# An antibody Fv against a Bacteroidota thioredoxin

## The starting interface

The target was a thioredoxin from Bacteroidota, and the binder was an antibody Fv. All structures and binding outcomes described here were computed, and none came from an assay.

Target sequence: MAEFQNILQSGKLVLVDFSAEWCGPCKMMAPVLKEVKERLGDAVTILKVDVDRNPAAARAYEVQGVPTLVLIRSGKTLWRQSGAMPAHQLMQIIQQHS

Starting design: VH: QVQLQQSGPELVRPGASVKMSCKASGYDITDYEMHWVKQRPGQALEWIGMIDDFYELLTLNQKFRGKATLNVDKSSNTAYMQLSSLTSEDSAVYYCARGYSRLEYWGQGTTLTVSS VL: DIQMTQSPASLSASVGETVTITCRASENIGKIFTWYQQKQGKSPQLLVYNADNLAEGVPSRFSGSGSGTQFSLKINSLQPEDFGGYFCQHSTEDLMTFGGGTKLEVK

In silico complex, binder last:
């Protein structure tokens, strides 16, 4: 929790992936997030939050379903979306907020 | 066909370090958390920590900070744990296991004996 | 940190009997709770997850129950292969905690 809050306040562009072990579509996002990180490198920091192991974070961001992606800088939510999406679309969104 | 194959038993002297391995097959080791668990003879399981290479997450049980170091080598699909400054209290079986809130796949264990 | 108190520490029973093992969490953990079986000289194996879901391949004579702070594992009509160790477990983002274990021995 403390490290999570430190990263969110770091001034870096952070993409948070809210997920769960029982979530099939969350598994489909794994290769998407991997491609995004490979192409964008240090331009984005990607974090995973397991909603079962961290229900407080899920409540704080009003996560009602998984996967939910939240883009954050300096503690502020810039964009969010529930559901899986392709890598090129996600990279465009990240770049729009860079 | 997920399998975790751990390195063989170790016999070491007090004060030494040891590095043990956990080779994953049937999946890409970077796709899941890898956990490490200690069990002394006849005793309960004790969680050491976990590493998630993709998300660059590393979490250690406070008891093992300064004792255990966790790493992943993507190219060999292998996780490693190094234990330093060994004492007789470190004599145990050490398991690697894959999972998140629950550990679904376990290695066969590596027996470490620290003896003077 | 959350403490997992497992009881009994050991239990003797005969084939065909029904036994119950319990585990108490020091605070409300919902259903984020797991049972493992560990046979002598072997690594642990997943038995029950989310308090009451049987892992793949686990016989229906096993059942888990509970929520919050009180959890139970029930084994109906014990078979010879059921003797061994049993551990409960909970995890958070920062810590994975096991109970002290129960040794189930043949009478």
């Amino acid at each position: 929790m403390a490290e999570f809050q430190n990263i969110l306040q770091s001034g870096k562009l952070v993409l948070v992936d809210f997920s769960a072990e029982w979530c099939g579509p969350c598994k489909m996002m794994a290769p998407v997030l991997k491609e995004v990180k490979e192409r964008l490198g240090d331009a984005v920091t990607i974090l995973k939050v397991d909603v079962d192991r961290n229900p407080a974070a899920a409540r704080a961001y009003e996560v009602q379903g998984v996967p939910t992606l939240v883009l954050i800088r300096s503690g502020k939510t810039l964009w969010r979306q529930s559901g899986a999406m392709p890598a090129h679309q996600l990279m465009q969104i990240i770049q729009q907020h860079s | 066909q997920v399998q975790l194959q751990q390195s063989g038993p170790e016999l070491v002297r007090p004060g030494a370090s040891v590095k043990m391995s956990c080779k994953a097959s049937g999946y890409d080791i970077t796709d899941y958390e890898m956990h490490w668990v200690k069990q002394r003879p006849g005793q309960a399981l004790e969680w050491i920590g976990m590493i998630d290479d993709f998300y660059e997450l590393l979490t250690l049980n406070q008891k093992f900070r300064g004792k255990a170091t966790l790493n992943v080598d993507k190219s060999s699909n292998t996780a490693y744990m190094q234990l330093s400054s060994l004492t007789s209290e470190d004599s145990a079986v050490y398991y690697c296991a894959r999972g998140y809130s629950r550990l679904e796949y376990w290695g066969q264990g590596t027996t470490l004996t620290v003896s003077s | 940190d959350i403490q997992m108190t497992q009881s009994p520490a050991s239990l003797s029973a005969s084939v065909g009997e029904t036994v119950t093992i319990t585990c108490r969490a020091s605070e409300n953990i919902g259903k984020i709770f797991t049972w493992y079986q560990q046979k002598q000289g072997k690594s642990p194996q997943l038995l029950v997850y989310n308090a009451d879901n049987l892992a793949e391949g686990v016989p229906s004579r096993f059942s888990g129950s509970g929520s919050g702070t009180q959890f139970s594992l029930k084994i109906n009509s014990l078979q010879p292969e059921d003797f061994g160790g049993y551990f409960c477990q909970h995890s958070t983002e920062d810590l994975m905690t096991f109970g002290g274990g129960t040794k189930l021995e043949v009478k």

Numbering runs sequentially along each chain. Binder residues are marked VH or VL, and unmarked residues belong to the target.

VH made most of the starting contacts. In CDR-H1, VH Asp28 and VH Asp31 formed salt bridges with the helical Lys34, VH Thr30 hydrogen-bonded to it, and VH Glu33 paired with Lys48 and Arg53. In CDR-H2, VH Asp52 also paired with Lys48, and VH Phe54 lay against Leu33, Lys34 and Lys37. VH Tyr55 covered the strand from Ile46 to Lys48 and hydrogen-bonded to Asp17.

In CDR-H3, VH Tyr100, VH Ser101 and VH Arg102 converged on the loop residue Glu21. VL Ile32 rested against Asp52, while VL Glu93 hydrogen-bonded to Asn54 and the backbone of Met1.

Each design made one replacement in the parent sequence, meaning the best sequence up to that point.

## The Glu21 loop and the charged contacts

VH R102F, in CDR-H3, gave a far better predicted binder and became the parent sequence. The arginine had formed a salt bridge with Glu21, whereas the phenylalanine lay against that residue and made a backbone hydrogen bond to it. VH Asp31 gained contact with Ala30, and VL Ser91 with Arg53. Meanwhile, hydrogen bonds from VH Tyr55 to Asp17 and from the VH Ser101 side chain to Glu21 disappeared, and VH Glu104 came near the like-charged Glu21. A broad nonpolar ring may have seated the loop well enough to outweigh these costs.

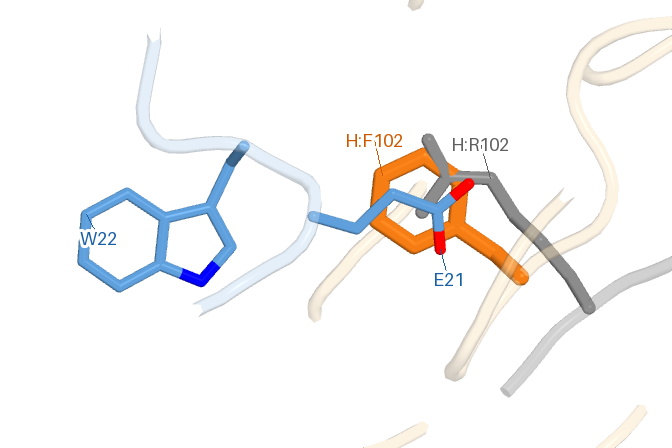
VH R102F beside Glu21 and Trp22, with the old side chain in gray, the new one in orange and target residues in blue. Dashes in these pictures mark polar contacts in a single prediction; the text goes by what most predictions agree on, which may be fewer bonds.

With VH D31A, in CDR-H1, the design was a far poorer predicted binder. The aspartate had touched Ala30 and paired with Lys34, and without it the complex could not be placed reliably. Alanine has neither the charge nor the reach for that pairing, and the nearby VH Asp28 apparently could not compensate.

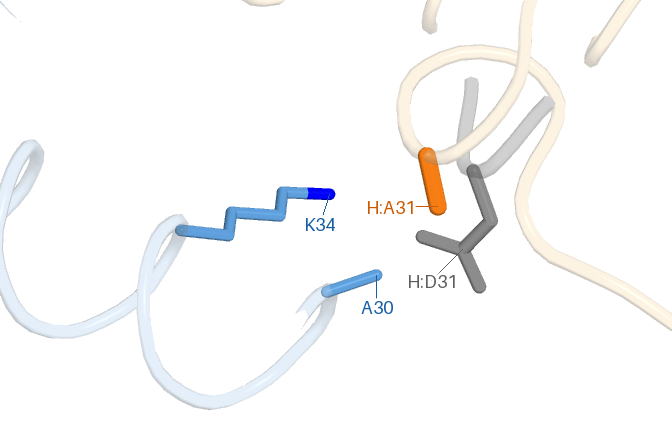
VH D31A with target Ala30 and Lys34.

VH S101N, in CDR-H3, also produced a far poorer predicted binder. Serine had made a backbone hydrogen bond to Glu21 and rested against Arg53, but the asparagine design had no dependable binding geometry. The larger amide may have crowded this polar site.

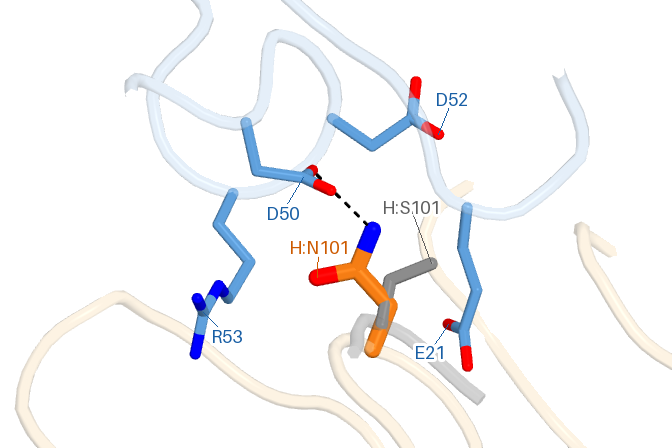
VH S101N among Glu21, Asp50, Asp52 and Arg53.

A far poorer predicted binder likewise came from VH E33W, in CDR-H1. The glutamate had bridged Lys48 and Arg53, and its replacement left the docking uncertain. Tryptophan removed the countercharge for these basic residues and added considerable bulk, either of which could have been responsible.

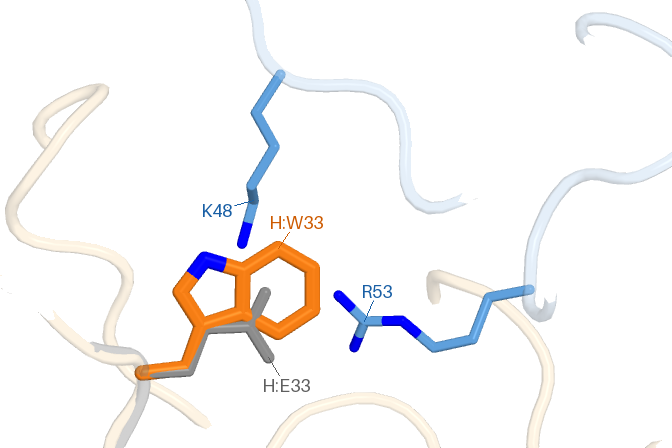
VH E33W near Lys48 and Arg53, with the variant laid onto the earlier design's pose.

## The strand contact and CDR-L1

VH Y55F, in CDR-H2, made the Fv a far poorer predicted binder. Tyrosine had lain along Ile46, Leu47 and Lys48, while the phenylalanine design found no trustworthy orientation. Only a hydroxyl was removed, and its hydrogen bond to Asp17 was already absent from the parent sequence, so the contacts did not explain the loss.

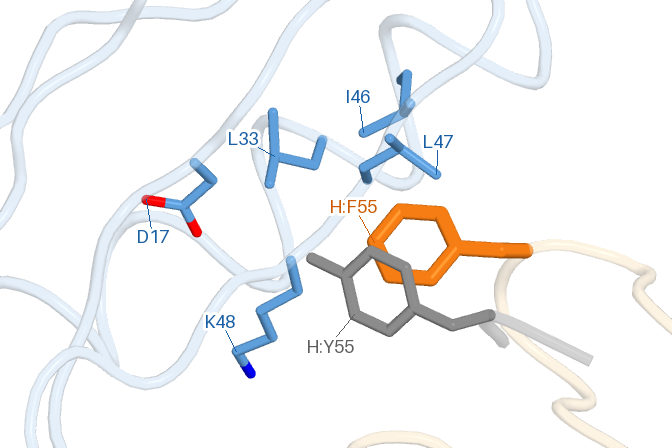
VH Y55F with Asp17, Leu33, Ile46, Leu47 and Lys48.

The design carrying VL F33L, in CDR-L1, was a better predicted binder and was carried forward. Neither side chain made lasting contact with the target. Elsewhere, the framework residue VL Tyr49 came to rest against Trp22, while VH Asp52 lost its salt bridge to Lys48 and VH Ser101 lost its packing against Arg53. The effect was presumably indirect, with the smaller hydrophobic residue perhaps letting neighboring loops settle differently.

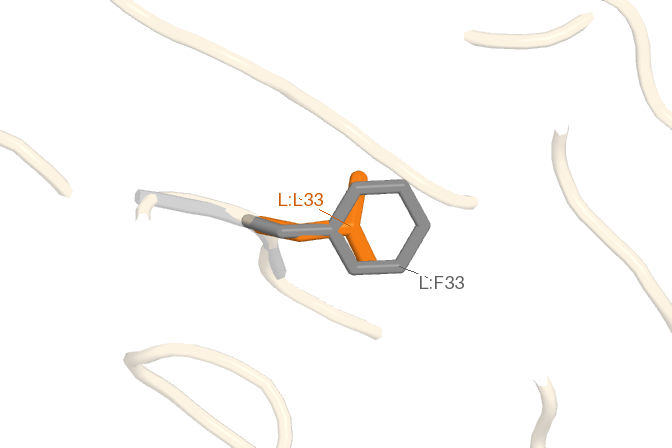
VL F33L, with no target residue close enough to be drawn.

## Around Asp50, Lys34 and Lys48

VH Y100T, in CDR-H3, yielded a better predicted binder and became the new parent sequence. Tyrosine had spread across Glu21, Lys48 and Arg53, hydrogen-bonding to Lys48. Threonine kept the backbone hydrogen bond to Glu21 and added side-chain hydrogen bonds to Glu21 and Asp50. VH Asp52 regained its salt bridge with Lys48 and VH Phe102 reached Trp22, although VH Ser101 and VH Phe102 lost their backbone bonds to Glu21. A short side chain with a hydroxyl seemed to suit this acidic spot better than a large ring did.

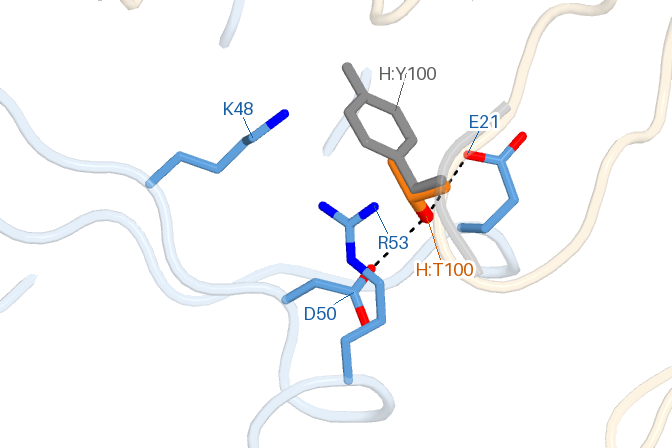
VH Y100T among Glu21, Lys48, Asp50 and Arg53.

VH T30E, in CDR-H1, was an about equally good predicted binder and was not retained. Threonine's hydrogen bond to Lys34 gave way to packing and a salt bridge with the same lysine. Because VH Asp28 and VH Asp31 already paired with Lys34, another acid probably had little to add.

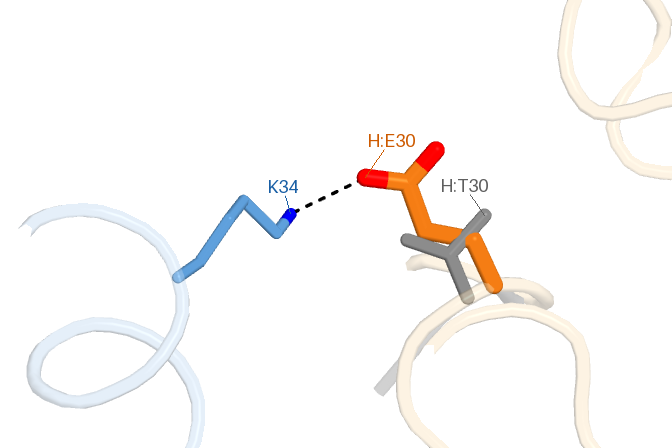
VH T30E beside Lys34.

VH Y55F, repeated in the newer parent sequence, gave a poorer predicted binder. This time the phenylalanine lay against Ile46, Leu47 and Lys48 just as the tyrosine had. The contacts again offered no explanation, but the predictions preferred the hydroxyl in both backgrounds.

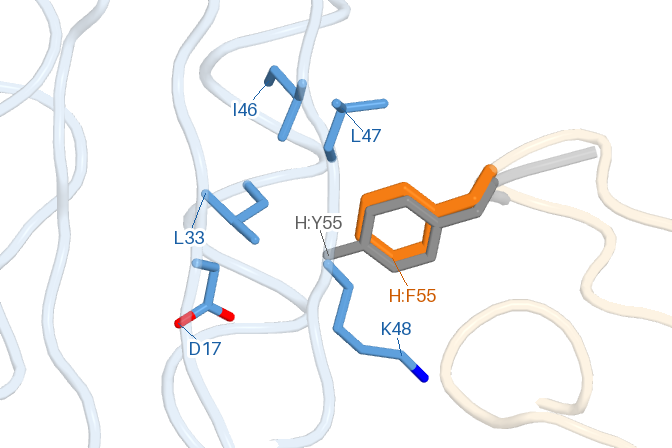
VH Y55F in the newer background, with Asp17, Leu33, Ile46, Leu47 and Lys48.

## The tip of CDR-H3

With VH S101H, the Fv became a far poorer predicted binder. Serine by now only brushed Glu21, Asp50, Asp52 and Arg53, yet the histidine design could not be docked with confidence. As with asparagine, there may have been too little room.

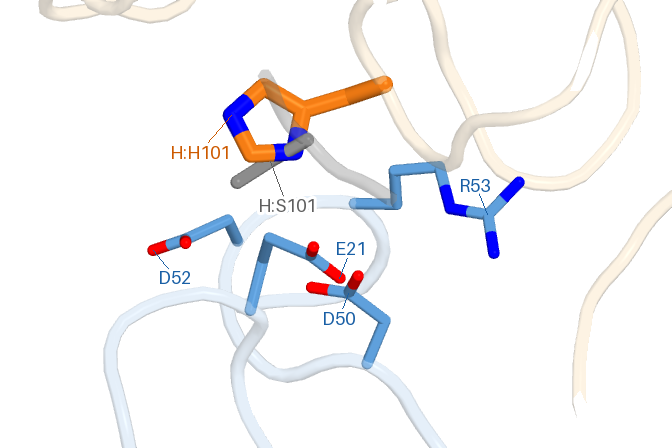
VH S101H among Glu21, Asp50, Asp52 and Arg53.

VH S101G was a far poorer predicted binder too. Removing the serine side chain and its light contacts left no well-defined complex, so crowding could not be the whole story at this position. Serine may have been small enough to fit while restraining the loop more than glycine could.

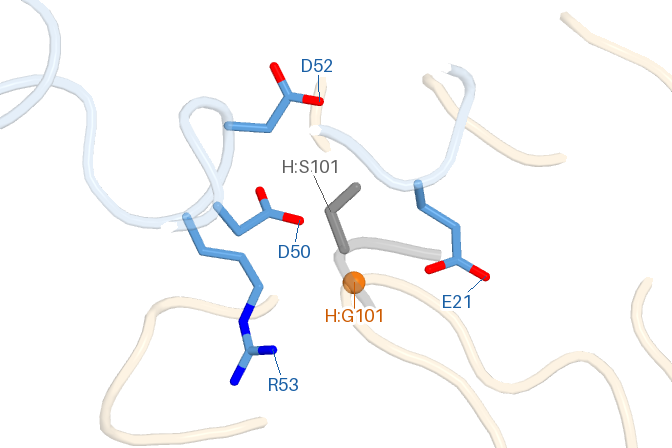
VH S101G among Glu21, Asp50, Asp52 and Arg53.

The reversion VH F102R led to a far poorer predicted binder. Phenylalanine had covered Glu21 and Trp22, whereas arginine touched only Glu21 and did not recover its original salt bridge. The contacts of VH Asp31 with Ala30 and VL Tyr49 with Trp22 also vanished, suggesting that the ring helped position the wider interface.

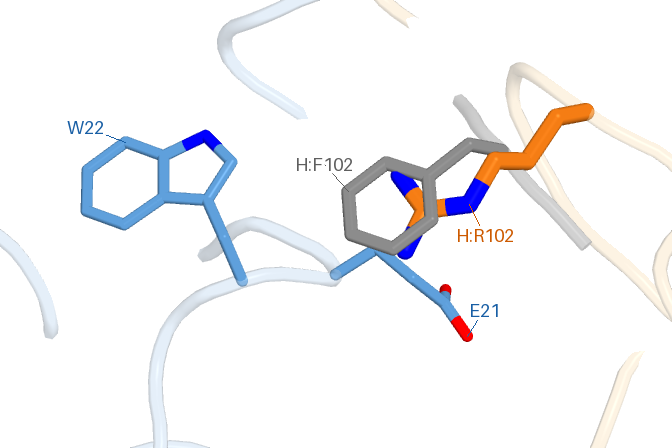
VH F102R beside Glu21 and Trp22.

## CDR-L3 and Arg53

VL T92E left the design neither a better nor a poorer predicted binder, and the parent sequence stood. Both threonine and glutamate merely grazed Arg53, and VL Glu93 lost its packing against that arginine. The added charge formed no salt bridge, which may explain why it brought no gain.

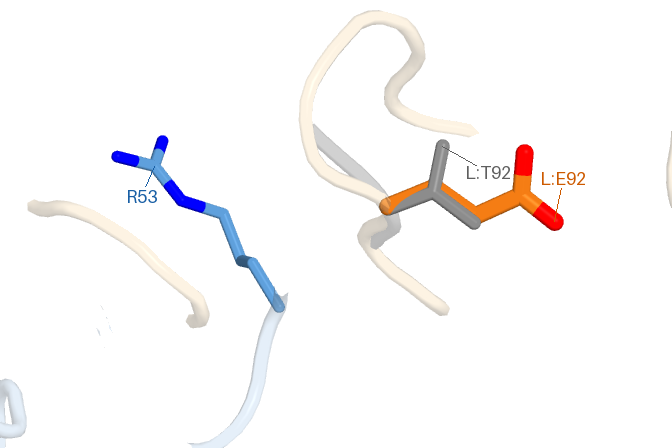
VL T92E near Arg53.

VL E93D gave a comparable predicted binder and was not kept either. Glutamate had rested against Arg53 and Asn54 and hydrogen-bonded to Asn54. The shorter aspartate kept that bond and traded the packing for a salt bridge with Arg53, apparently an even exchange.

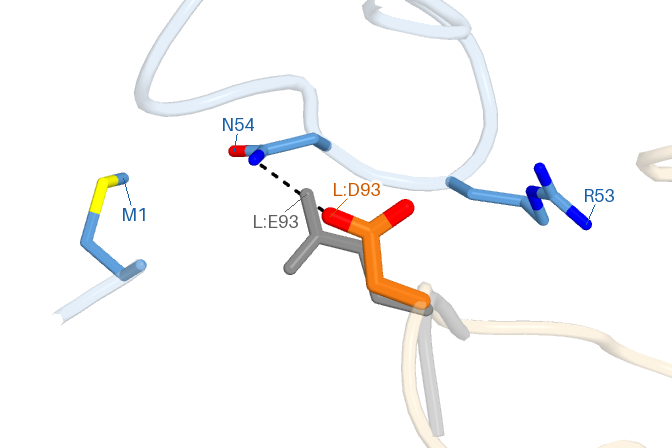
VL E93D with Met1, Arg53 and Asn54.

## CDR-H3 beside Glu21 and Trp22

The VH F102H design was a far poorer predicted binder. Where phenylalanine had covered Glu21 and Trp22, histidine scarcely reached Glu21. CDR-H1 also loosened, losing the VH Thr30 hydrogen bond to Lys34 and the contacts of VH Asp31 with Ala30 and VH Tyr32 with Lys27. New contacts with Arg53, from VH Ser101 and the VL Glu93 backbone, did not make up for this. Together with the arginine result, this suggested a need for a nonpolar ring, beyond aromatic character alone.

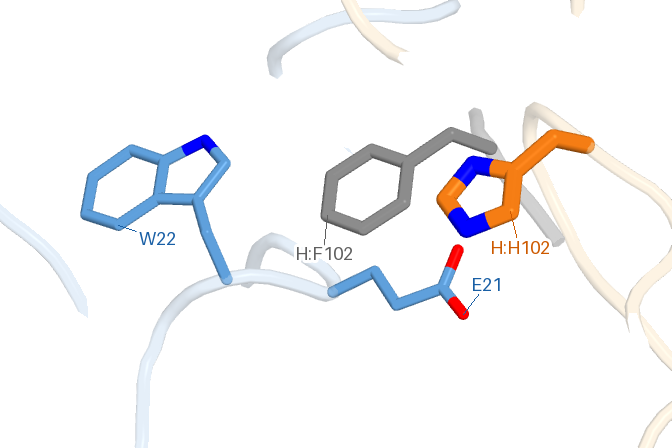
VH F102H beside Glu21 and Trp22.

VH G99S resulted in a far poorer predicted binder. Glycine had lightly touched Glu21, but serine made no persistent target contact, and VH Thr100 lost its backbone hydrogen bond to Glu21. Even a small side chain may have disturbed a loop shape that glycine allowed.

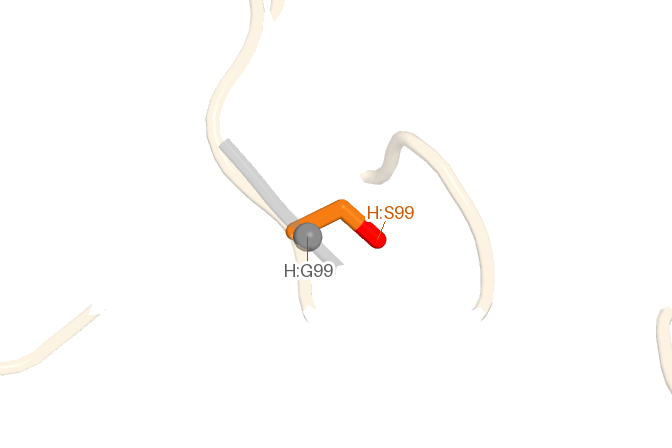
VH G99S, with the old binder laid onto the new pose and no target residue close enough to be drawn.

## The resulting interface

The best design combined VH R102F, VL F33L and VH Y100T. It was a far better predicted binder than the starting design, and its interface was modelled with confidence.

Final design: VH: QVQLQQSGPELVRPGASVKMSCKASGYDITDYEMHWVKQRPGQALEWIGMIDDFYELLTLNQKFRGKATLNVDKSSNTAYMQLSSLTSEDSAVYYCARGTSFLEYWGQGTTLTVSS VL: DIQMTQSPASLSASVGETVTITCRASENIGKILTWYQQKQGKSPQLLVYNADNLAEGVPSRFSGSGSGTQFSLKINSLQPEDFGGYFCQHSTEDLMTFGGGTKLEVK

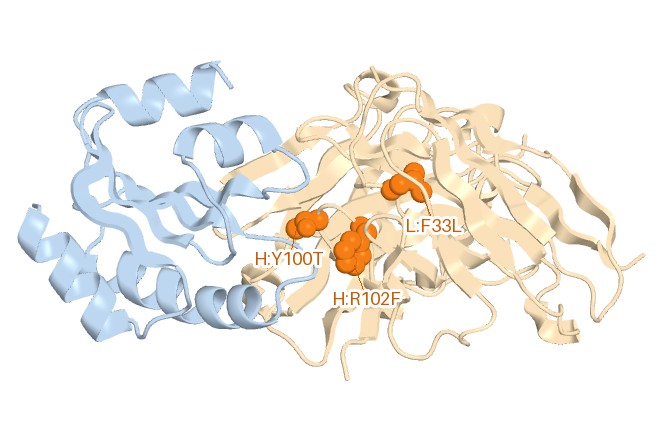
The whole final complex, with the target in pale blue, the binder in pale orange and the side chains that differ from the start as orange spheres.

## What the target wants from a binder

The predictions favored acidic side chains facing the target's basic residues, notably VH Asp31 at Lys34 and VH Glu33 between Lys48 and Arg53. VH Asp28 and VH Asp52 also formed salt bridges, but were never varied. Adding an acid at VH 30 or VL 92, or shortening the one at VL 93, brought no predicted gain.

Around Glu21, Trp22 and Asp50, they favored a closely fitted CDR-H3: glycine at VH 99, a short hydroxyl-bearing threonine at VH 100, serine at VH 101 and a nonpolar phenylalanine ring at VH 102. Along the Ile46 to Lys48 strand, they preferred tyrosine at VH 55, next to the untested helix contact of VH Phe54. Away from direct contact, leucine was preferred to phenylalanine at VL 33.

The predictions argued against removing the acids at VH 31 and VH 33, dropping the VH Tyr55 hydroxyl, adding a side chain at VH 99, making VH 101 larger or smaller, and placing a charged or polar residue at VH 102.